A minibinder against a phage terminase small subunit

The starting design was a helical minibinder of 94 residues that laid its second and third helices against a P27 family phage terminase small subunit from Bacillaceae. All structures and effects described here are model-based predictions, untested by experiment.

Target sequence: MRVSDINKLRQELLKEYENDALKRAYVERYISFLKIDKKCDTDINKNGTMIWIVNGSQRFAKTNPAVTTKLEIAKKLERLEHLIGIAAEPEAPPPKEEKKNKRKSSLI

Starting design: SFKELAAKFIDIFQAKLKKSNLSQDDKTLLKVAIYSLKRAARIAGLLEPGGQAEAFRMVLNFLESFEKKTKDPDDKRRLRYLIRAAKEVIKKLS

This is the structural model for those sequences.
């Protein structure tokens, strides 16, 4: 996602919720996380998914911290997408209400 | 379509995530690749072709990382095929 896509998305979502202060707050938070995600992508494109660490004569690879940051914010982004109402409908129906079905069966 | 191609790569990465003996670093890489593709597919109608290409550049970065770490010649060959496919998608969208 380019910065221009993020800015366009922000304006379109805020226009949709012109009089809904709660949804507008969710949109701003979502956009803030998308900007962090984009900075992580820029780092990964420049430095790769793995970073080499040198310790004396030894050399080993470690996950780029930017990849770890993307994983940490991924759940927050998904939740905000649902709260804003831009998440796709679940392709699989959610399990039946967990409290009612956990005793009987979740075998399906 | 972009959504269909993203779904194919998601399926490949999910299948690899289910297989045993992955390092924690490899699991993290696969999870991030999956989440990034899912998000891109979810909002694909709002992305310019250049934004779609950036989603596949992330796929390419992860595939190249795995290809370098893979020793089995058959798995390396499959990864090189996928790398070529991702590069072609990026080129068409750029």
């Amino acid at each position: 996602m380019r910065v221009s896509d993020i800015n366009k998305l922000r304006q379109e979502l805020l226009k949709e919720y012109e009089n809904d202060a709660l949804k507008r707050a969710y949109v701003e938070r979502y956009i803030s996380f998308l900007k962090i995600d984009k900075k992580c992508d820029t780092d990964i494109n420049k430095n790769g998914t793995m970073i080499w660490i040198v310790n004396g004569s030894q050399r080993f690879a470690k996950t780029n911290p930017a990849v770890t940051t993307k994983l940490e914010i991924a759940k927050k982004l998904e939740r905000l997408e649902h709260l804003i109402g831009i998440a796709a409908e679940p392709e699989a129906p959610p399990p039946k209400e967990e409290k009612k079905n956990k005793r009987k069966s979740s075998l399906i | 379509s972009f959504k269909e191609l993203a779904a194919k790569f998601i399926d490949i990465f999910q299948a690899k995530l289910k297989k045993s003996n992955l390092s924690q670093d490899d699991k993290t890489l696969l999870k991030v690749a999956i989440y990034s593709l899912k998000r891109a597919a979810r909002i694909a109608g709002l992305l310019e072709p250049g934004g779609q290409a950036e989603a596949f550049r992330m796929v390419l970065n992860f595939l190249e990382s795995f290809e370098k770490k893979t020793k089995d010649p058959d798995d390396k060959r499959r990864l090189r095929y996928l790398i070529r496919a991702a590069k072609e998608v990026i080129k068409k969208l750029s």

The binder's second helix ran along the target helix bearing Val67, Leu71 and Ala74, making largely nonpolar contacts before its two arginines met target Glu81. The following loop lay against the target's amino terminus, and the third helix crossed target Asp41, Ile44, Asn45 and Thr49. Each mutant was made from, and compared with, the incumbent, meaning the best design so far.

The first mutant changed Asp25 to Asn and Arg39 to Lys in the second helix. Asp25 had hydrogen-bonded to target Thr63, while Arg39 had rested on target Leu77 and formed a salt bridge with Glu81. The modelled interaction became much weaker. Asn25 kept the hydrogen bond, but Lys39 paired with target Asp37, near the like charge of Lys70, suggesting that the shorter lysine could not fill arginine's role.

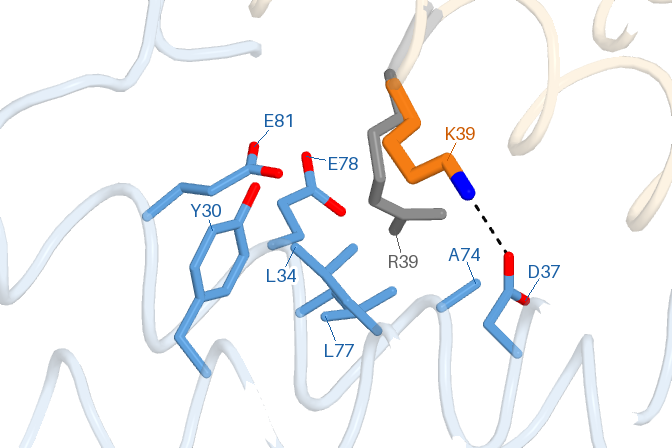
Arg39 to Lys near target Asp37, Leu77 and Glu81, with the old side chain gray, the new one orange and target residues blue. In every panel, a dashed line is a polar contact in that particular model; only those that persist from model to model count as bonds in the text.

Next came Glu48 to Trp in the loop and Glu54 to Asp in the third helix. The Glu48 backbone had hydrogen-bonded to target Asp5; Glu54 had bonded to the target's Met1 backbone and paired with its Arg2 and Lys38. The predicted interaction weakened. Trp48 lay on target Met1 and Asp5 without the hydrogen bond, and Asp54 lost both salt bridges and approached target Asp41. Either substitution could have been responsible.

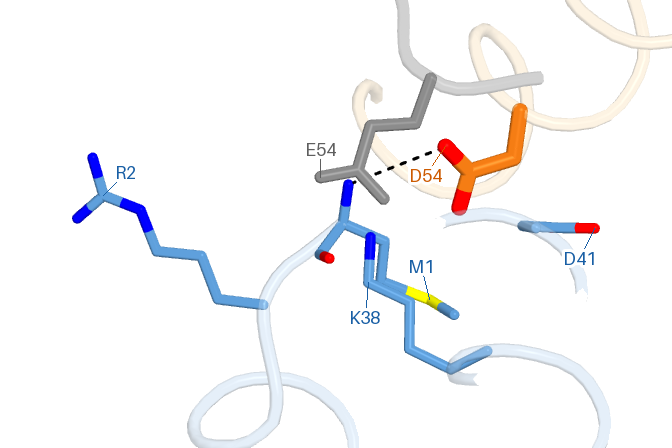
Glu54 to Asp, with target Met1, Arg2, Lys38 and Asp41.

Lys31 to Gln and Leu46 to Tyr altered the second helix, where Lys31 had touched target Leu71 and Leu46 had only grazed target Asp5, Leu9 and Glu12. The modelled interaction grew stronger, and this mutant became the incumbent. Gln31 kept its contact, Tyr46 settled onto target Leu9 and Glu12, and binder Gly51 gained a backbone hydrogen bond with target Met1. The larger ring probably reached surface that leucine could not, although it was not tested alone.

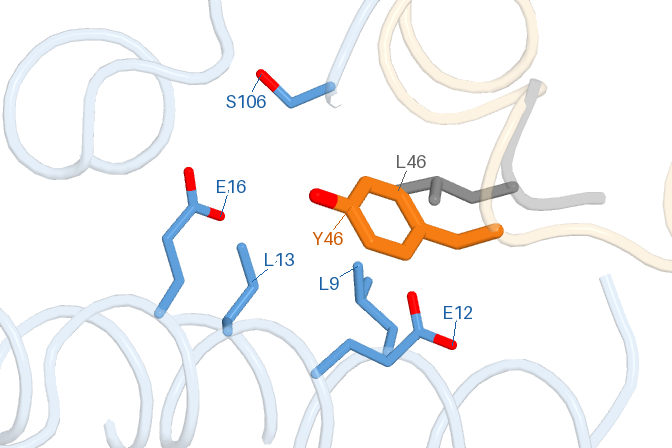
Leu46 to Tyr, with target Leu9, Glu12, Leu13 and Glu16.

In the same helix, Arg42 to Tyr was paired with Ile43 to Ala. Arg42 had bridged target Glu78 and Glu81, whereas Ile43 had made only glancing contacts, including target Met1. The computed interaction was far weaker. Tyr42 turned to target Ile86 and Ala88, and Ala43 scarcely reached the target. Removing a positive charge from between two glutamates seemed the likeliest cost.

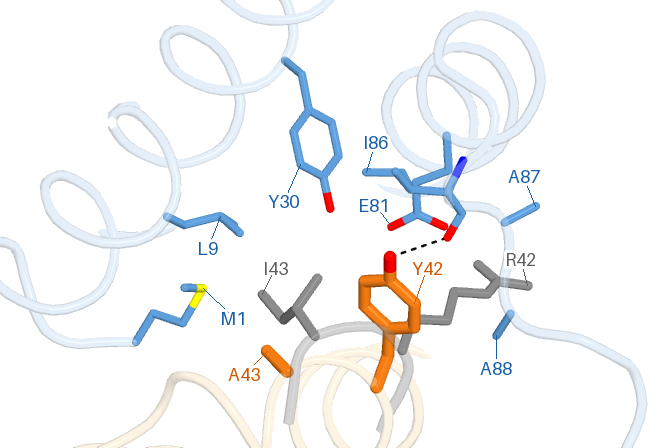
Arg42 to Tyr and Ile43 to Ala, with target Met1, Glu81, Ile86 and Ala88.

Another mutant combined Arg39 to Met with Glu48 to Trp. Arg39 had engaged target Ala74, Leu77 and Glu81, and Glu48 target Asp5 and Lys8. This greatly weakened the modelled interaction. The binder shifted, leaving Met39 on target Leu34 and Trp48 on target Asp5. Neither uncharged side chain could form a salt bridge, which plausibly loosened both sites.

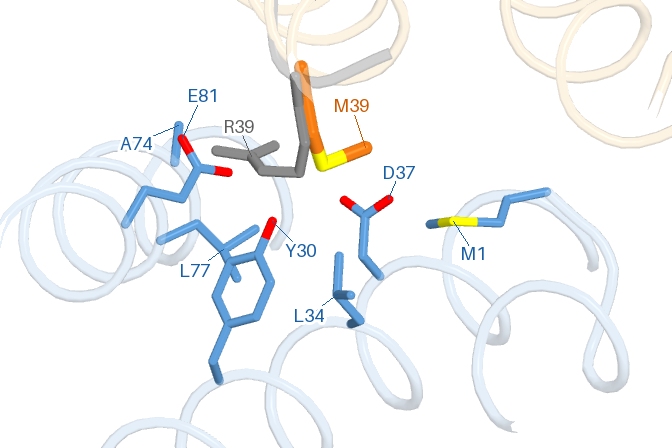
Arg39 to Met, with target Leu34, Ala74, Leu77 and Glu81.

Leu29 to Met, in the second helix, came with Glu54 to Asp. Leu29 had sat against target Thr49 and Val67, and Glu54 against target Met1, Arg2 and Lys38. The predicted interaction strengthened, and both substitutions joined the incumbent. Met29 lay on target Thr49 and Met50, while Asp54 kept the bonds to target Met1 and Arg2. Flexible methionine may have fitted this edge better; Asp54 had also appeared in a weaker mutant, so its contribution was unclear.

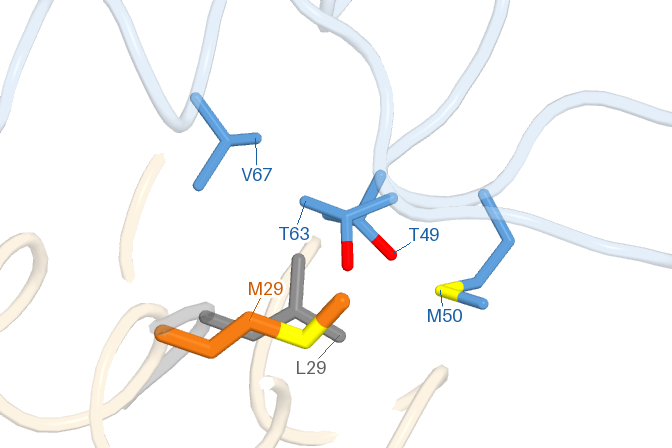
Leu29 to Met, with target Thr49, Met50, Thr63 and Val67.

Ala44 to Lys in the second helix accompanied Asn61 to Lys in the third. Ala44 had no lasting target contact, while Asn61 had touched target Ile44 and hydrogen-bonded to Asn45. A much weaker modelled interaction resulted. Lys44 found no partner, and Lys61 kept the packing but lost the hydrogen bond. A short amide probably suited that spot better than a long, charged chain.

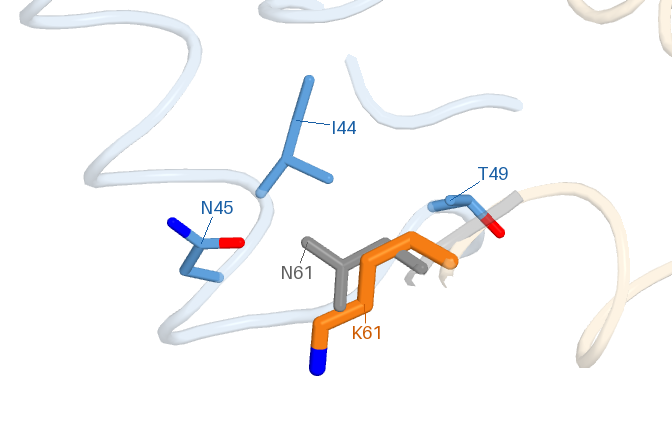
Asn61 to Lys, with target Ile44, Asn45 and Thr49.

Ala44 to Lys was then combined with Tyr46 to Leu, removing the ring that lay on target Leu9 and Glu12. The interaction weakened in the model. The binder moved, with Lys44 on target Ala88 and Leu46 on target Lys8 and Leu9, and binder Glu48 and Gly51 lost their backbone hydrogen bonds. This fitted a useful role for tyrosine, though the lysine could also have contributed.

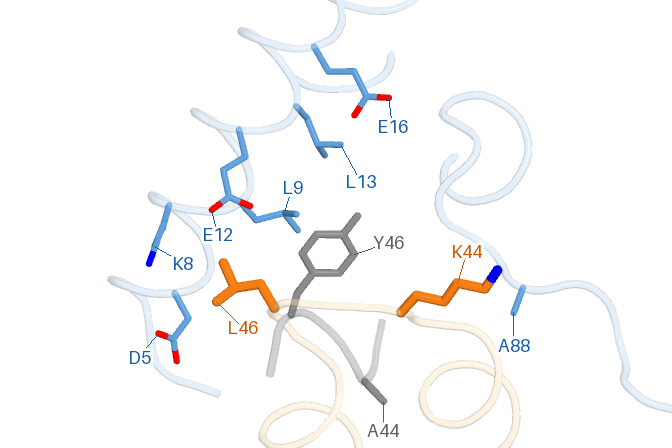
Tyr46 to Leu and Ala44 to Lys, with target Lys8, Leu9, Glu12 and Ala88.

Lys3 to Arg and Ala7 to Gly changed first-helix residues that had no steady contact with the target. The predicted interaction stayed about the same, and the incumbent was retained. Neither new residue engaged the target, which probably explained the indifference.

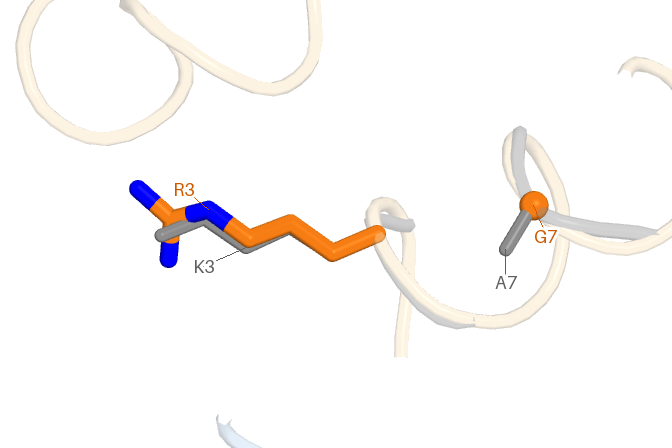
Lys3 to Arg and Ala7 to Gly, with the old binder overlaid on the new pose and no target residue near enough to draw.

Asp11 to Tyr in the first helix and Asp75 to Phe in the fourth also replaced residues outside the interface. The computed interaction was essentially unchanged. Neither ring found a stable partner, so the added nonpolar surface apparently went unused.

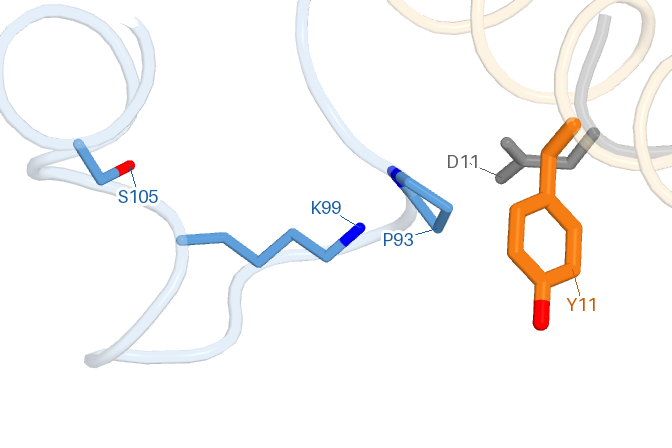
Asp11 to Tyr, with target Pro93, Lys99 and Ser105.

Ala44 to Lys returned alongside Lys69 to Arg in the third helix; neither original residue had a regular target partner. The modelled interaction got weaker. Lys44 remained unpaired and Arg69 only brushed target Met50, but binder Arg39 paired with target Asp37, and the backbone bonds of binder Glu48 and Gly51 disappeared. The harm therefore seemed indirect.

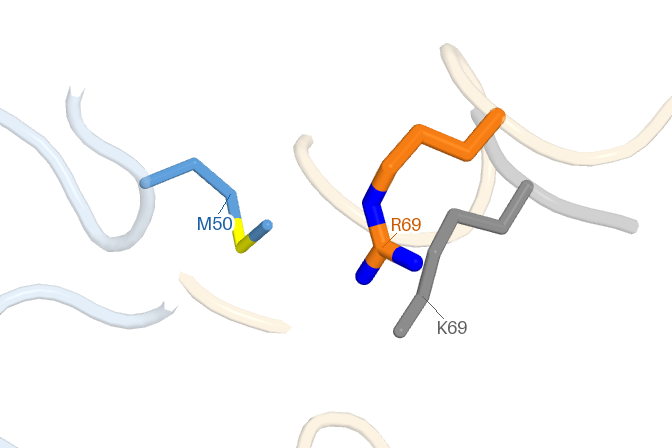
Lys69 to Arg, with target Met50.

Ala44 to Lys was also tried with Glu88 to Ala, at a fourth-helix position that had been clear of the target. The predicted interaction was weaker. In a shifted pose, Lys44 touched the target's Ala88, while binder Tyr46 left target Glu12 and binder Leu47 left target Asp5. The lysine may have favored a placement that disturbed the loop region.

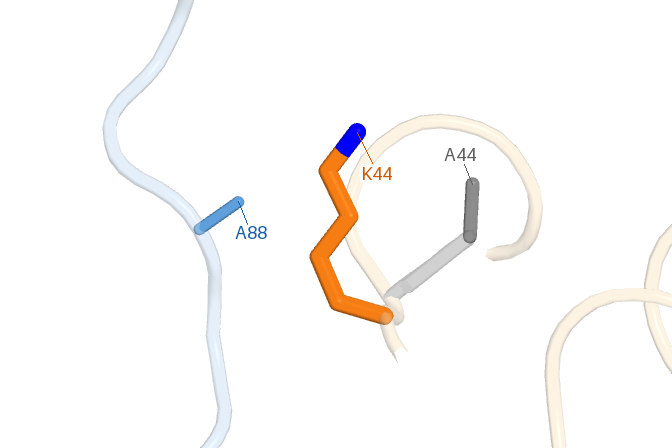
Ala44 to Lys beside target Ala88, with the old binder overlaid on the new pose.

Tyr35 to Ala, again with Ala44 to Lys, removed a second-helix ring that had covered target Leu71 and Ala74. The modelled interaction held roughly steady, and the incumbent stayed. Ala35 hardly reached target Ala74 and Lys44 had no partner, but binder Gly50 gained a backbone hydrogen bond to target Arg2, and binder Met58 reached target Lys70. These gains may have compensated; evidently Lys44 did not always bring a net penalty.

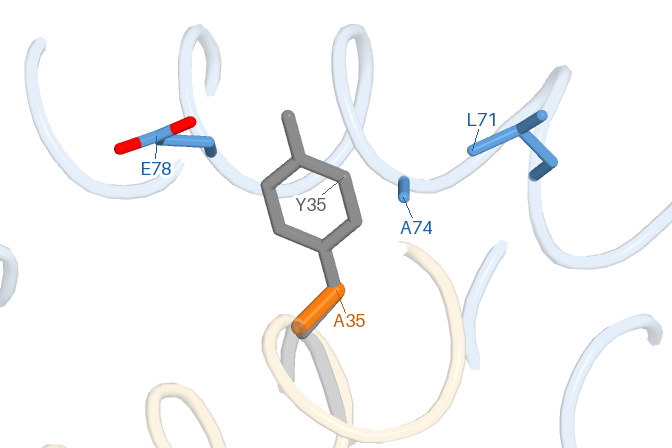
Tyr35 to Ala, with target Leu71, Ala74 and Glu78.

Glu48 to Gln and Gly51 to Leu altered the loop and the start of the third helix, where the old backbones had bonded to target Asp5 and Met1, respectively. The computed interaction weakened sharply. Both bonds vanished as the binder moved, and Leu51 lay against target Asp5. A bulky side chain probably prevented the close approach that glycine allowed, though Gln48 could have shared the blame.

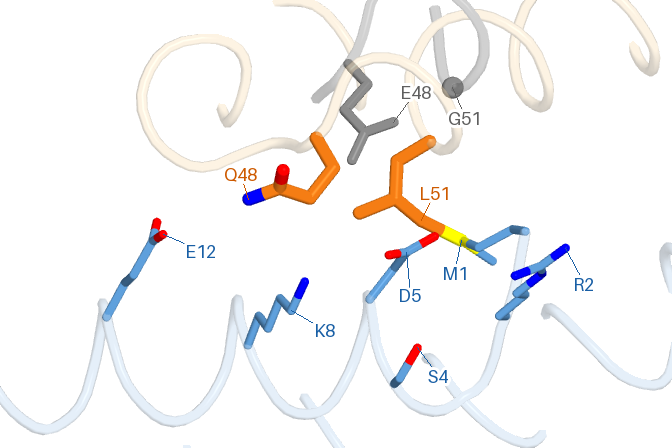
Gly51 to Leu and Glu48 to Gln, with target Met1, Asp5, Lys8 and Glu12.

Lys18 to Tyr and Arg78 to Tyr replaced residues of the first and fourth helices that had no persistent target contacts. The predicted interaction changed little, presumably because neither tyrosine joined the interface.

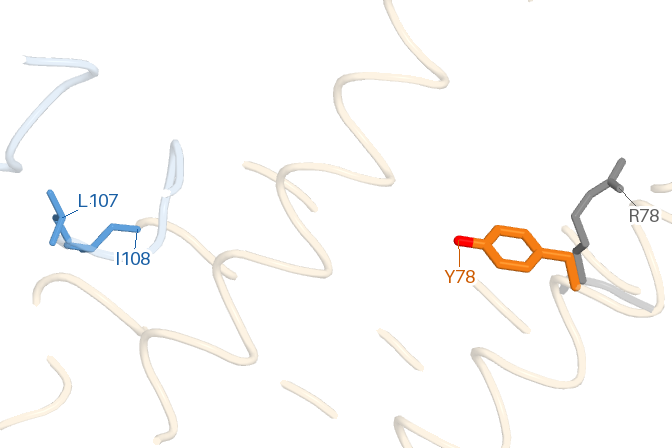
Arg78 to Tyr, with target Leu107 and Ile108.

Ile12 to Ala and Lys19 to Arg fell in the first helix and the loop after it, both outside the interface. The modelled interaction was much as before. Neither new residue engaged the target, and although binder Ile43 lost touch with target Met1, that contact appeared dispensable.

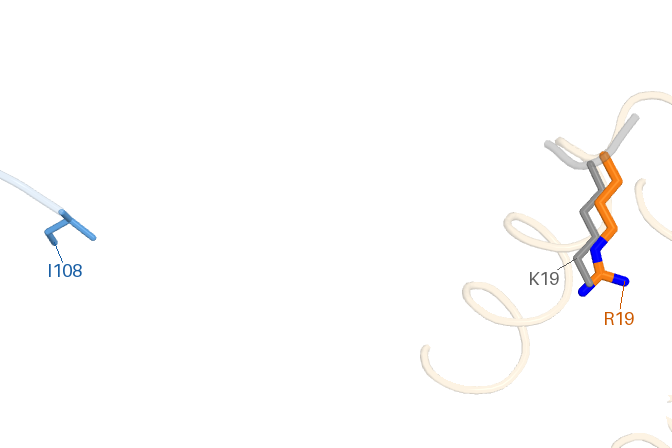
Lys19 to Arg, with target Ile108.

Ile12 to Phe was paired with Val32 to Ile in the second helix, where valine had nestled against target Lys70 and Leu71. The predicted interaction became weaker. Phe12 stayed off the target and Ile32 added target Val67, but binder Met29, Gln31 and Ser65 lost their respective contacts with target Met50, Leu71 and Thr49. In a snug site, one extra carbon may have pushed the neighbors away.

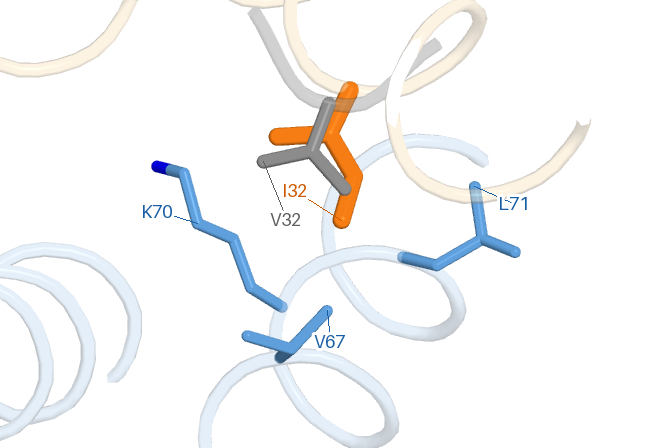
Val32 to Ile, with target Val67, Lys70 and Leu71.

Lys3 to Arg, outside the interface, was combined with Glu48 to Asp. Glu48 had bonded through its backbone to target Asp5, despite their like charges. The computed interaction remained about level. Asp48 kept both the bond and the charge proximity, suggesting that this small difference in length mattered little.

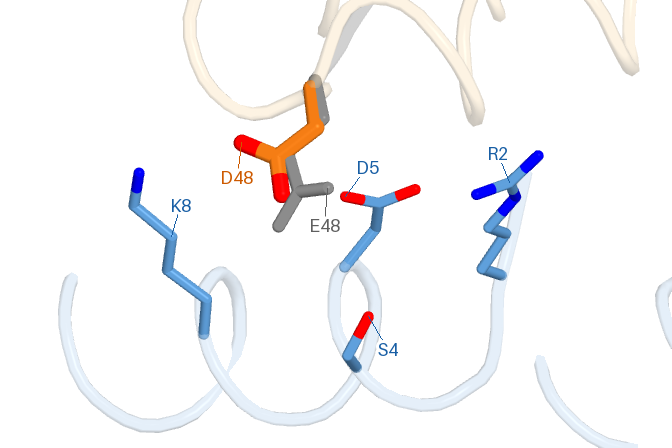
Glu48 to Asp, with target Arg2, Ser4, Asp5 and Lys8.

The best design overall carried Leu29 to Met, Lys31 to Gln, Leu46 to Tyr and Glu54 to Asp. Its modelled interaction was stronger than the starting design's, and its interface was predicted with confidence.

Final design: SFKELAAKFIDIFQAKLKKSNLSQDDKTMLQVAIYSLKRAARIAGYLEPGGQADAFRMVLNFLESFEKKTKDPDDKRRLRYLIRAAKEVIKKLS

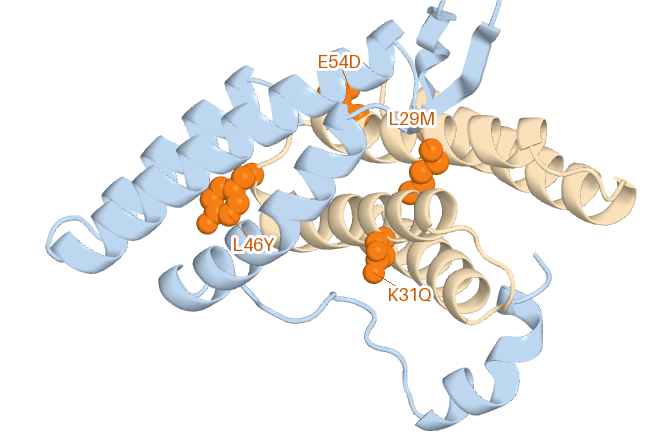
The final complex, with the target pale blue, the binder pale orange and side chains that differ from the start as orange spheres.

Because substitutions came in pairs, the preferences of single positions remained inferences. The predictions favored arginines at binder positions 39 and 42, facing the acidic patch of target Glu78 and Glu81. They favored a compact valine at 32 against target Lys70 and Leu71, methionine at 29 beside target Thr49 and Met50, and tyrosine at 46 over target Leu9 and Glu12. Near the target's amino terminus, they favored glycine at binder position 51 and acidic residues at 48 and 54, with the backbone hydrogen bonds intact. Asparagine at 61 suited target Asn45.

The predictions argued against replacing either arginine, adding bulk at binder positions 32, 48 or 51, and placing lysine at 61 or, in most combinations, at 44. The ring at 35 appeared replaceable in the one setting tried, and substitutions confined to the first helix, its adjoining loop and the fourth helix offered no predicted gain.